# A nanobody against a methyltransferase DNA-binding domain

A tryptophan on a helix, amid a largely charged surface, was the landmark of this binding site. The target was a Micrococcales protein containing a methylated-DNA-[protein]-cysteine S-methyltransferase DNA-binding domain, and the binder was a 120-residue nanobody. All structures and outcomes here were computed, and none was measured experimentally.

Target sequence: MDDLRVERILRAVECVPRGRVATYGLIGKVVGEVPRVIGWTMHAWGSEQRWWRIVNAAGTIPGHTARALPHWRDEGLLAASASGVPGADVEPGAARVDLPRVLMEHQALERAWREATADLPSLEQIPGGPRR

Starting nanobody: QLQLVESGGGLVQAGGSLRLSCTASGRAYRMGWFRQGPGKEREFVARITWSDGFTYYADSVKGRFTISRDNAKNTLYLQMNSLKSEDTAVYYCAAKKQVIRFTVDGIDSWGKGTRVTVSS

Numbering is sequential along each chain, not by an antibody scheme.

In the starting model, nanobody CDR3 residues K97 to R101 lay along the target's N-terminal helix (D3, V6, E7, L10, R11, E14), with I100 and R101 also reaching that tryptophan, W45. Y29 and R30 of CDR1 met the same helix at R11 and E14. In and around CDR2, R47, D52, F54 and Y56 engaged the target's E48 to R50 loop and nearby W52.

Each variant was built on, and compared with, the best design so far, called the incumbent.

## Around target E14 and R50

T49→Y + F54→D + Q98→H scored level with the starting design. Y49 rested against target E14 and R50, which threonine had only grazed. D54 traded aromatic packing on R50 and W52 for salt bridges to R18, R50 and R53, although it also approached the like-charged E75. H98 kept little of glutamine's contact with E7. The nanobody shifted, gaining hydrogen bonds through its S51 while its Y29 and R47 lost their bonds to E14 and E48. Gains and losses may have cancelled, and the start remained the incumbent.

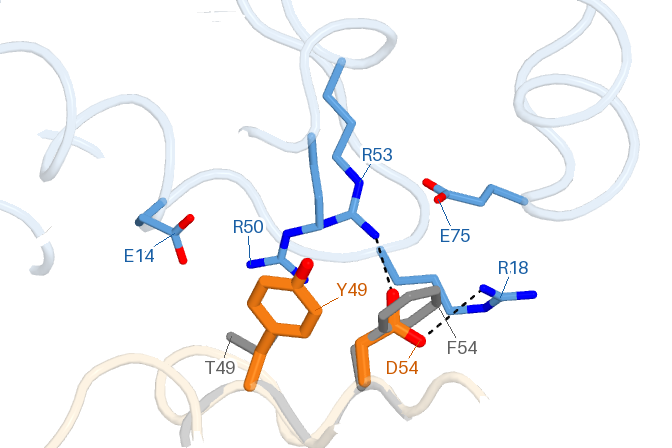
F54→D and T49→Y near target E14, R18, R50, R53 and E75, with the old binder laid onto the new pose (old side chains gray, new ones orange, target residues blue). Throughout, dashed lines are the polar contacts of just the one model drawn; the discussion ignores those that don't recur across predictions.

With R30→Y + F54→Y + V99→I, predicted affinity rose. Y30 gave up arginine's salt bridge to target E14 but still hydrogen-bonded to Q49, and Y54 covered R50 and W52 as phenylalanine had. I99 retained valine's contacts with E7, L10 and E14 and extended to R11. The nanobody's Y29 lost its hydrogen bond to E14. Fuller packing on the helix may have outweighed the polar losses, though this variant could not apportion credit. All three changes were carried forward.

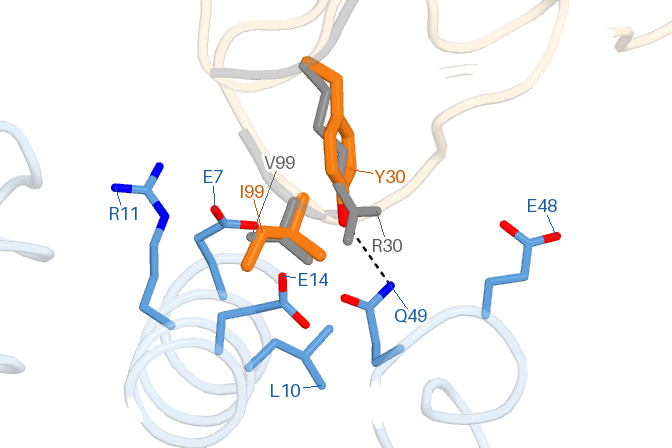
V99→I and R30→Y with target E7, L10, R11, E14 and Q49.

T49→L + D52→Y + I100→L scored far below the incumbent and was dropped. The complex could not be modelled reliably, so the new contacts were unknown. Previously, T49 had only brushed the target, D52 had paired with target R50, and I100 had nestled against D3, V6 and W45. Losing the charge pair or altering the branching at position 100 could each have been costly.

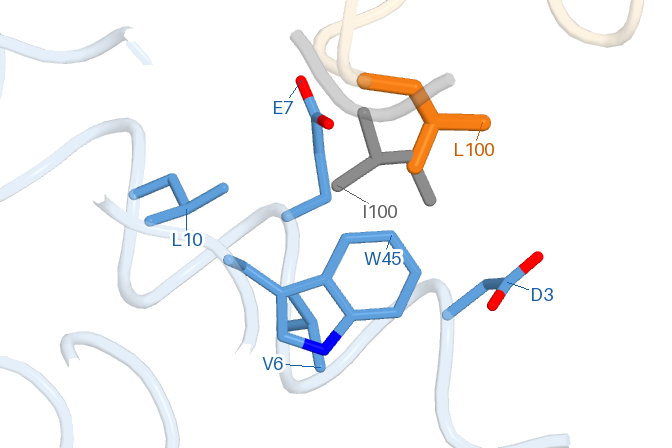
I100→L laid onto the earlier design's pose, beside target D3, V6 and W45.

## The R11 side of the helix and the E48 loop

Y29→N was predicted to be beneficial and was kept. Tyrosine had leaned on target R11, whereas asparagine hydrogen-bonded to D119. Next door, the nanobody's Y30 left Q49 to hydrogen-bond with R11 and E14, while its I99 lost contact with R11 and its R101 with W45. The gain belonged to this one change, but may have come partly through the rearranged neighbor.

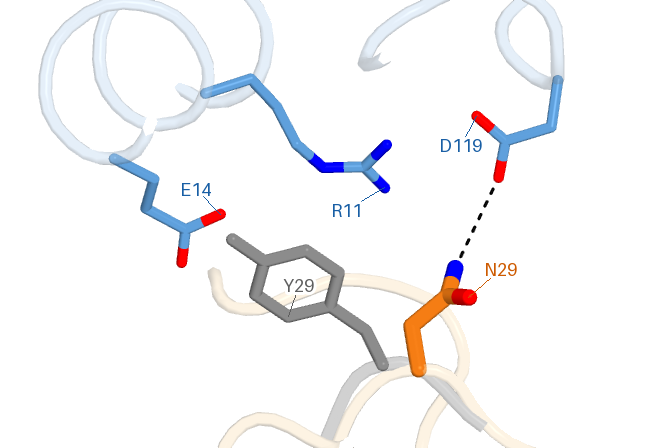
Y29→N among target R11, E14 and D119.

Q98→Y left predicted affinity essentially unchanged. Both side chains lay against target E7 and L120, and the nanobody's R101 regained its contact with W45. The ring found no new partner, so it apparently offered little over glutamine in this setting. The incumbent kept Q98.

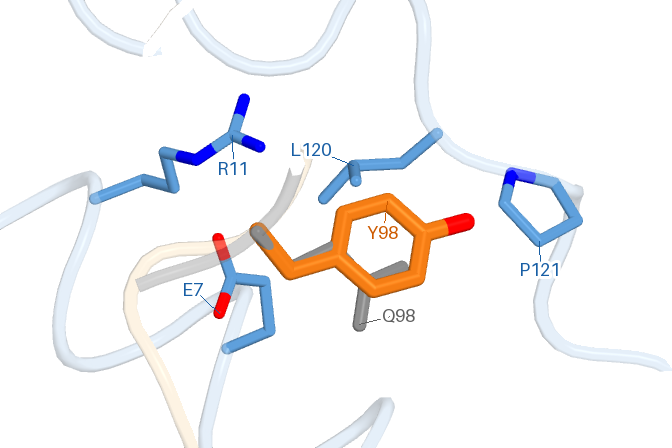
Q98→Y beside target E7, R11, L120 and P121.

Y56→H was predicted to be strongly deleterious. Histidine still lay against target E48, just as tyrosine had, so the contacts did not explain the drop. The larger phenol ring may have covered this part of the loop better, but that was only a guess. Y56 stayed.

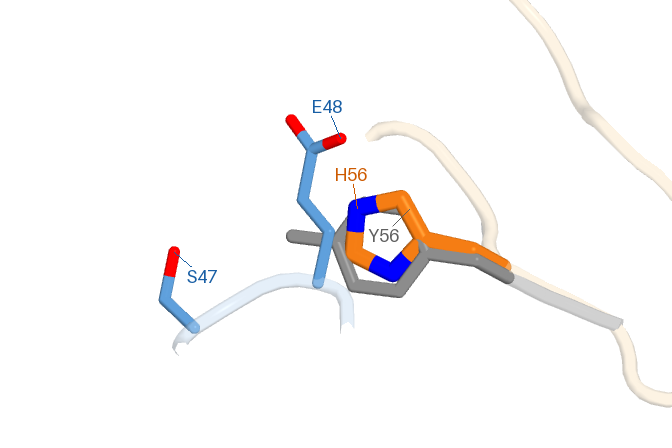
Y56→H next to target S47 and E48.

N29→Y + Y54→F + Q98→N scored above the incumbent and replaced it. Two of these changes restored starting residues: Y29 returned to target R11 at the expense of the D119 bond, and F54 held the same R50 and W52 contacts without a hydroxyl. N98, one methylene shorter than glutamine, stayed on E7, released L120 and hydrogen-bonded to R11. The nanobody's Y30 switched back from R11 and E14 to Q49, and its I99 recovered R11. Since asparagine had earlier beaten tyrosine at position 29, N98 was a plausible source of the gain, although it was not isolated here.

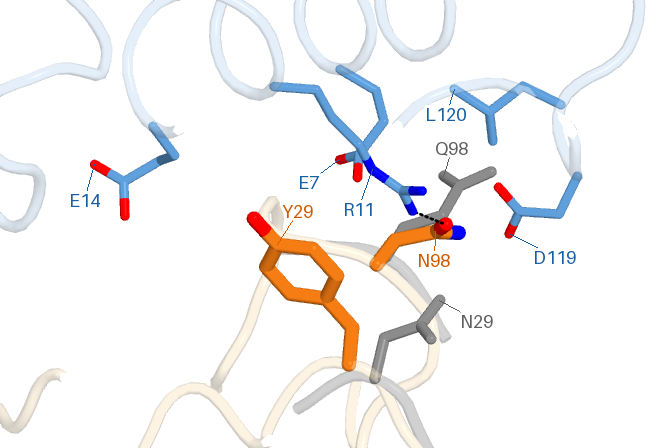
Q98→N and N29→Y with target E7, R11, E14, D119 and L120.

## CDR3 along the helix, and the CDR2 flank

Predicted affinity fell steeply with R47→K + I99→Q + R101→T, which was discarded. No dependable binding pose emerged. In the incumbent, R47 had held target E48 by both side chain and backbone, I99 had covered E7, L10 and R11, and R101 had paired with D3. Lysine preserved the charge but not arginine's hydrogen-bonding geometry, glutamine made a hydrophobic position polar, and threonine could form no salt bridge. Any of these could have contributed.

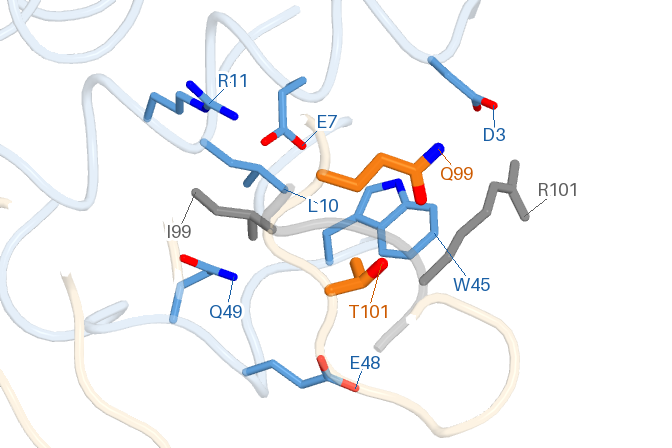
I99→Q and R101→T with target D3, E7, L10, R11 and W45.

On its own, N98→Y scored far below the incumbent. Tyrosine lay against target E7 and L120 but lacked asparagine's hydrogen bond to R11, and extra contact between the nanobody's I100 and E7 did not compensate. Tyrosine had been neutral when it replaced glutamine, which also lacked that bond. Together, the results suggested that the R11 bond was valuable, though the backgrounds also differed at positions 29 and 54. N98 was retained.

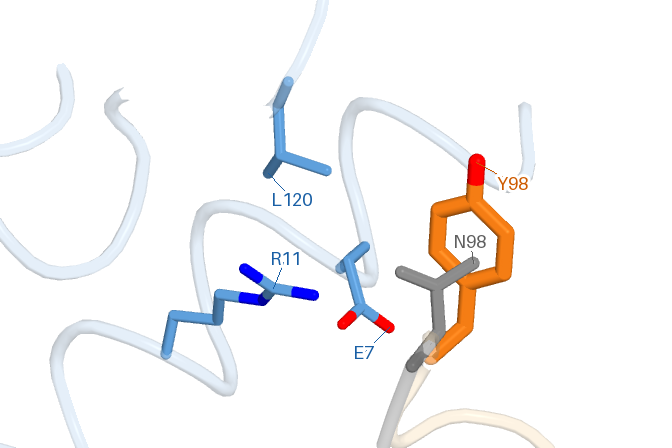
N98→Y beside target E7, R11 and L120.

D52→I + Y56→N + I100→R was predicted to be severely deleterious, and the incumbent stood. The variant could not be placed on the target with confidence. It had lost the carboxylate that paired with target R50 and the ring that lay on E48. It also carried a long, charged arginine where isoleucine had met V6 and W45, probably a poor match despite the acidic residues nearby.

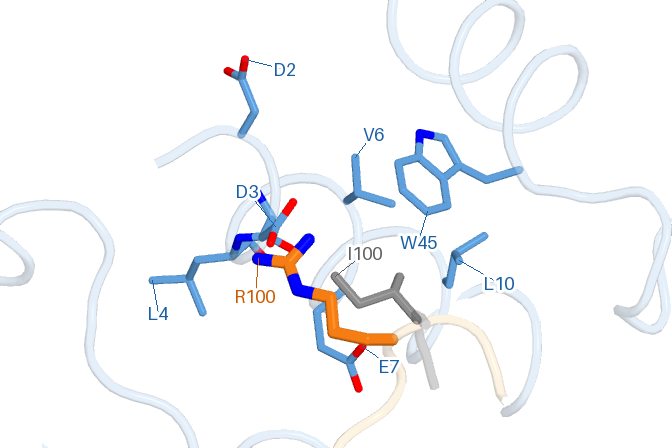
I100→R laid onto the earlier design's pose, near target D3, V6, E7 and W45.

For F54→L + Y56→E + I100→Q, predicted affinity fell sharply, again without a trustworthy pose, and nothing was kept. Leucine removed the flat ring that had rested on target R50 and W52. Glutamate would have brought a negative charge toward E48, and glutamine a polar amide toward V6 and W45. These likely penalties could not be separated.

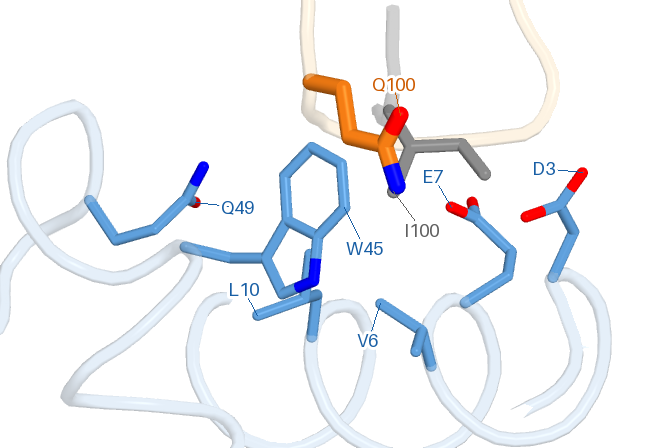
I100→Q with target D3, V6, E7, L10 and W45.

Y56→N + K97→Q + I99→D scored far below the incumbent and was set aside. Its binding geometry was too uncertain to interpret. K97 had bonded to target R11 through its backbone, which glutamine could in principle also do. The likelier problems were the missing ring at position 56 and an aspartate at position 99, where it would face hydrophobic L10 and acidic E7.

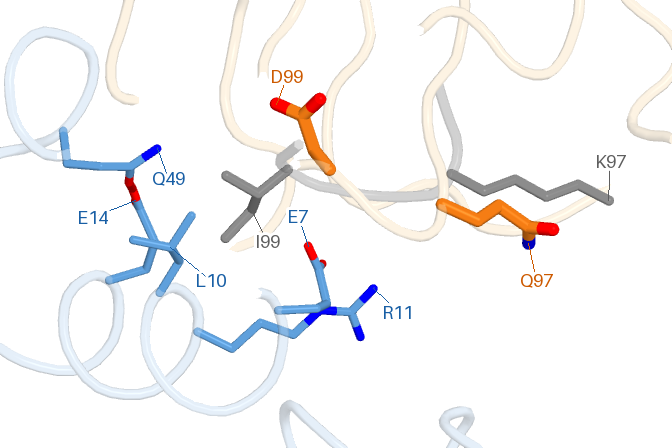
I99→D and K97→Q near target E7, L10, R11 and E14.

## The surface around target L10 and W45

F54→W + Y56→H + I99→L brought a large fall in predicted affinity and was not adopted. W54 spread beyond target R50 and W52 onto E48 and Q49, while H56 had no lasting contact and the nanobody's R47 lost its bond to the E48 backbone. L99 kept the backbone hydrogen bond to E7 but moved its packing from E7 toward E14. New contacts through the nanobody's Y29, Y30 and D52 did not rescue the variant. Because Y56→H had been very costly alone, neither tryptophan nor leucine could be judged separately.

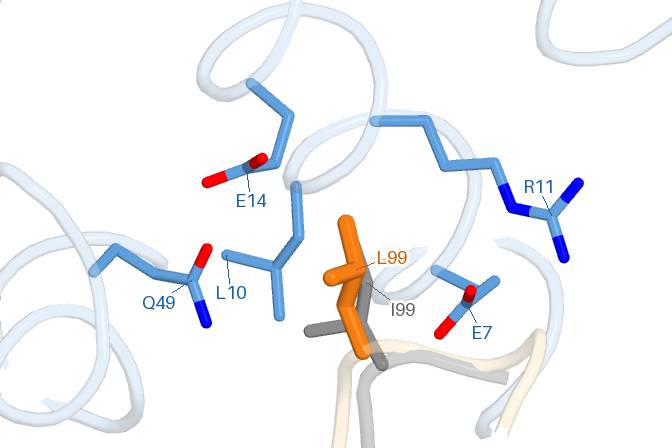
I99→L against target E7, L10, R11 and E14.

The reversion I99→V scored below the incumbent. Valine preserved the backbone hydrogen bond to target E7 and the packing on E7 and L10, but no longer reached R11. This isolated the value of isoleucine's extra carbon, which presumably filled space against the arginine side chain. I99 stayed.

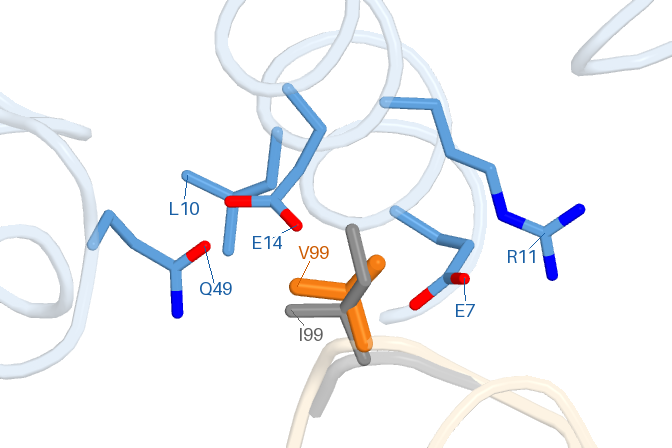
I99→V with target E7, L10, R11 and E14.

K96→R + I99→V + R101→G was predicted to be highly deleterious and was not carried forward. Neither residue at position 96 made persistent contact, and valine again fell short of target R11. Glycine erased the salt bridge to D3, although the nanobody's I100 picked up packing on E7. The drop exceeded that of I99→V alone, suggesting a cost from the lost charge pair or a more flexible CDR3, though an indirect effect of R96 remained possible.

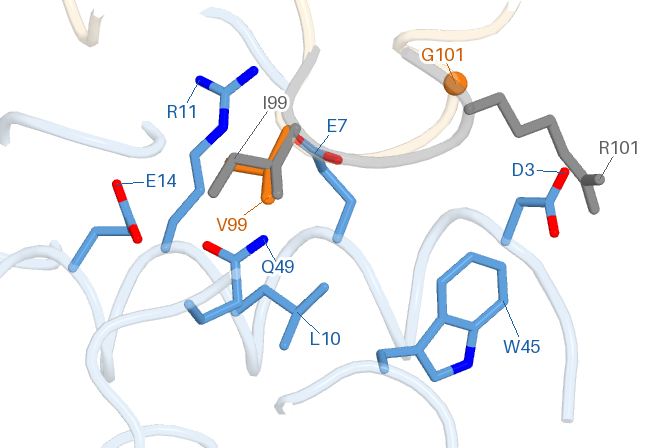
I99→V and R101→G with target D3, E7, L10, R11 and W45.

With F54→W + I100→R + R101→W, predicted affinity fell far below that of the incumbent, which stayed in place. No convincing complex was modelled. The variant enlarged the ring that had met target R50 and W52, put a charge where isoleucine had packed against V6 and W45, and removed the partner of D3. Crowding near W45 was a reasonable but untested explanation.

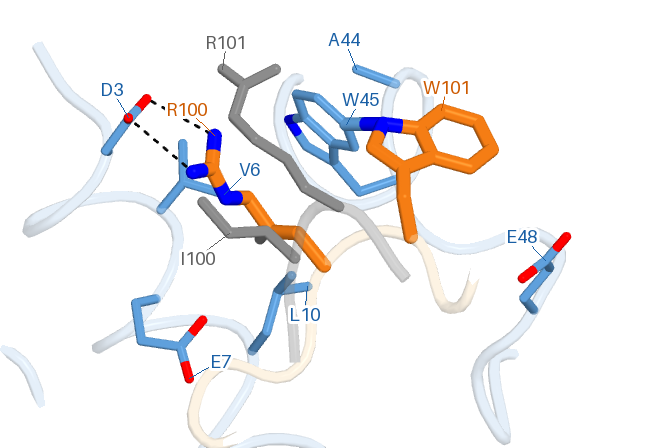
I100→R and R101→W near target D3, V6, E7 and W45.

## The whole interface

The best design came from N29→Y + Y54→F + Q98→N and scored far above the start. With positions 29 and 54 back at their original residues, its net changes were R30→Y + Q98→N + V99→I, and its interface was predicted with confidence.

Final nanobody: QLQLVESGGGLVQAGGSLRLSCTASGRAYYMGWFRQGPGKEREFVARITWSDGFTYYADSVKGRFTISRDNAKNTLYLQMNSLKSEDTAVYYCAAKKNIIRFTVDGIDSWGKGTRVTVSS

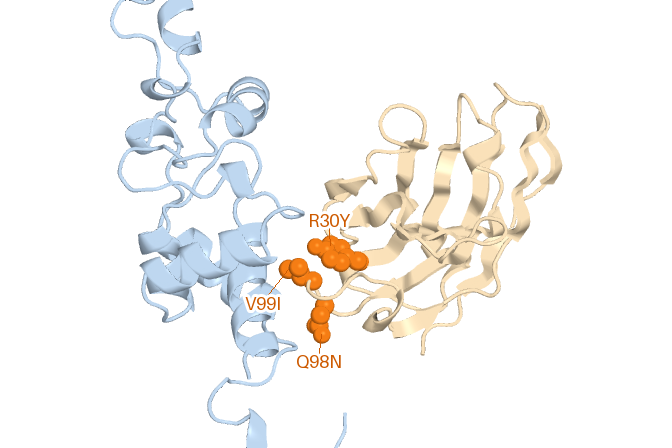
The whole final complex, with the target pale blue, the nanobody pale orange and side chains that differ from the start as orange spheres.

Along the target's N-terminal helix, the predictions favored a hydrophobic pair flanked by polar contacts. Nanobody I99 covered E7, L10 and R11, I100 met V6 and W45, and both backbones bonded to E7. On either side sat the short amide of N98, bonded to R11, and the positive R101, paired with D3. In CDR1, Y29 lay on R11 and Y30 bonded to Q49, although asparagine at position 29 was preferred in an earlier background.

At the target's E48 to W52 stretch, the favored design offered aromatic rings through F54 and Y56, and complementary charges through R47 and D52. Position 54 looked adaptable, since tyrosine appeared in an improved variant and aspartate in a neutral one with a shifted pose.

The clearest predicted preferences were asparagine over tyrosine at nanobody position 98, isoleucine over valine at 99, and tyrosine over histidine at 56. On the weaker evidence of combined changes, the predictions also favored avoiding polar or charged side chains at 99 and 100, and preserving the salt bridges to target D3, E48 and R50.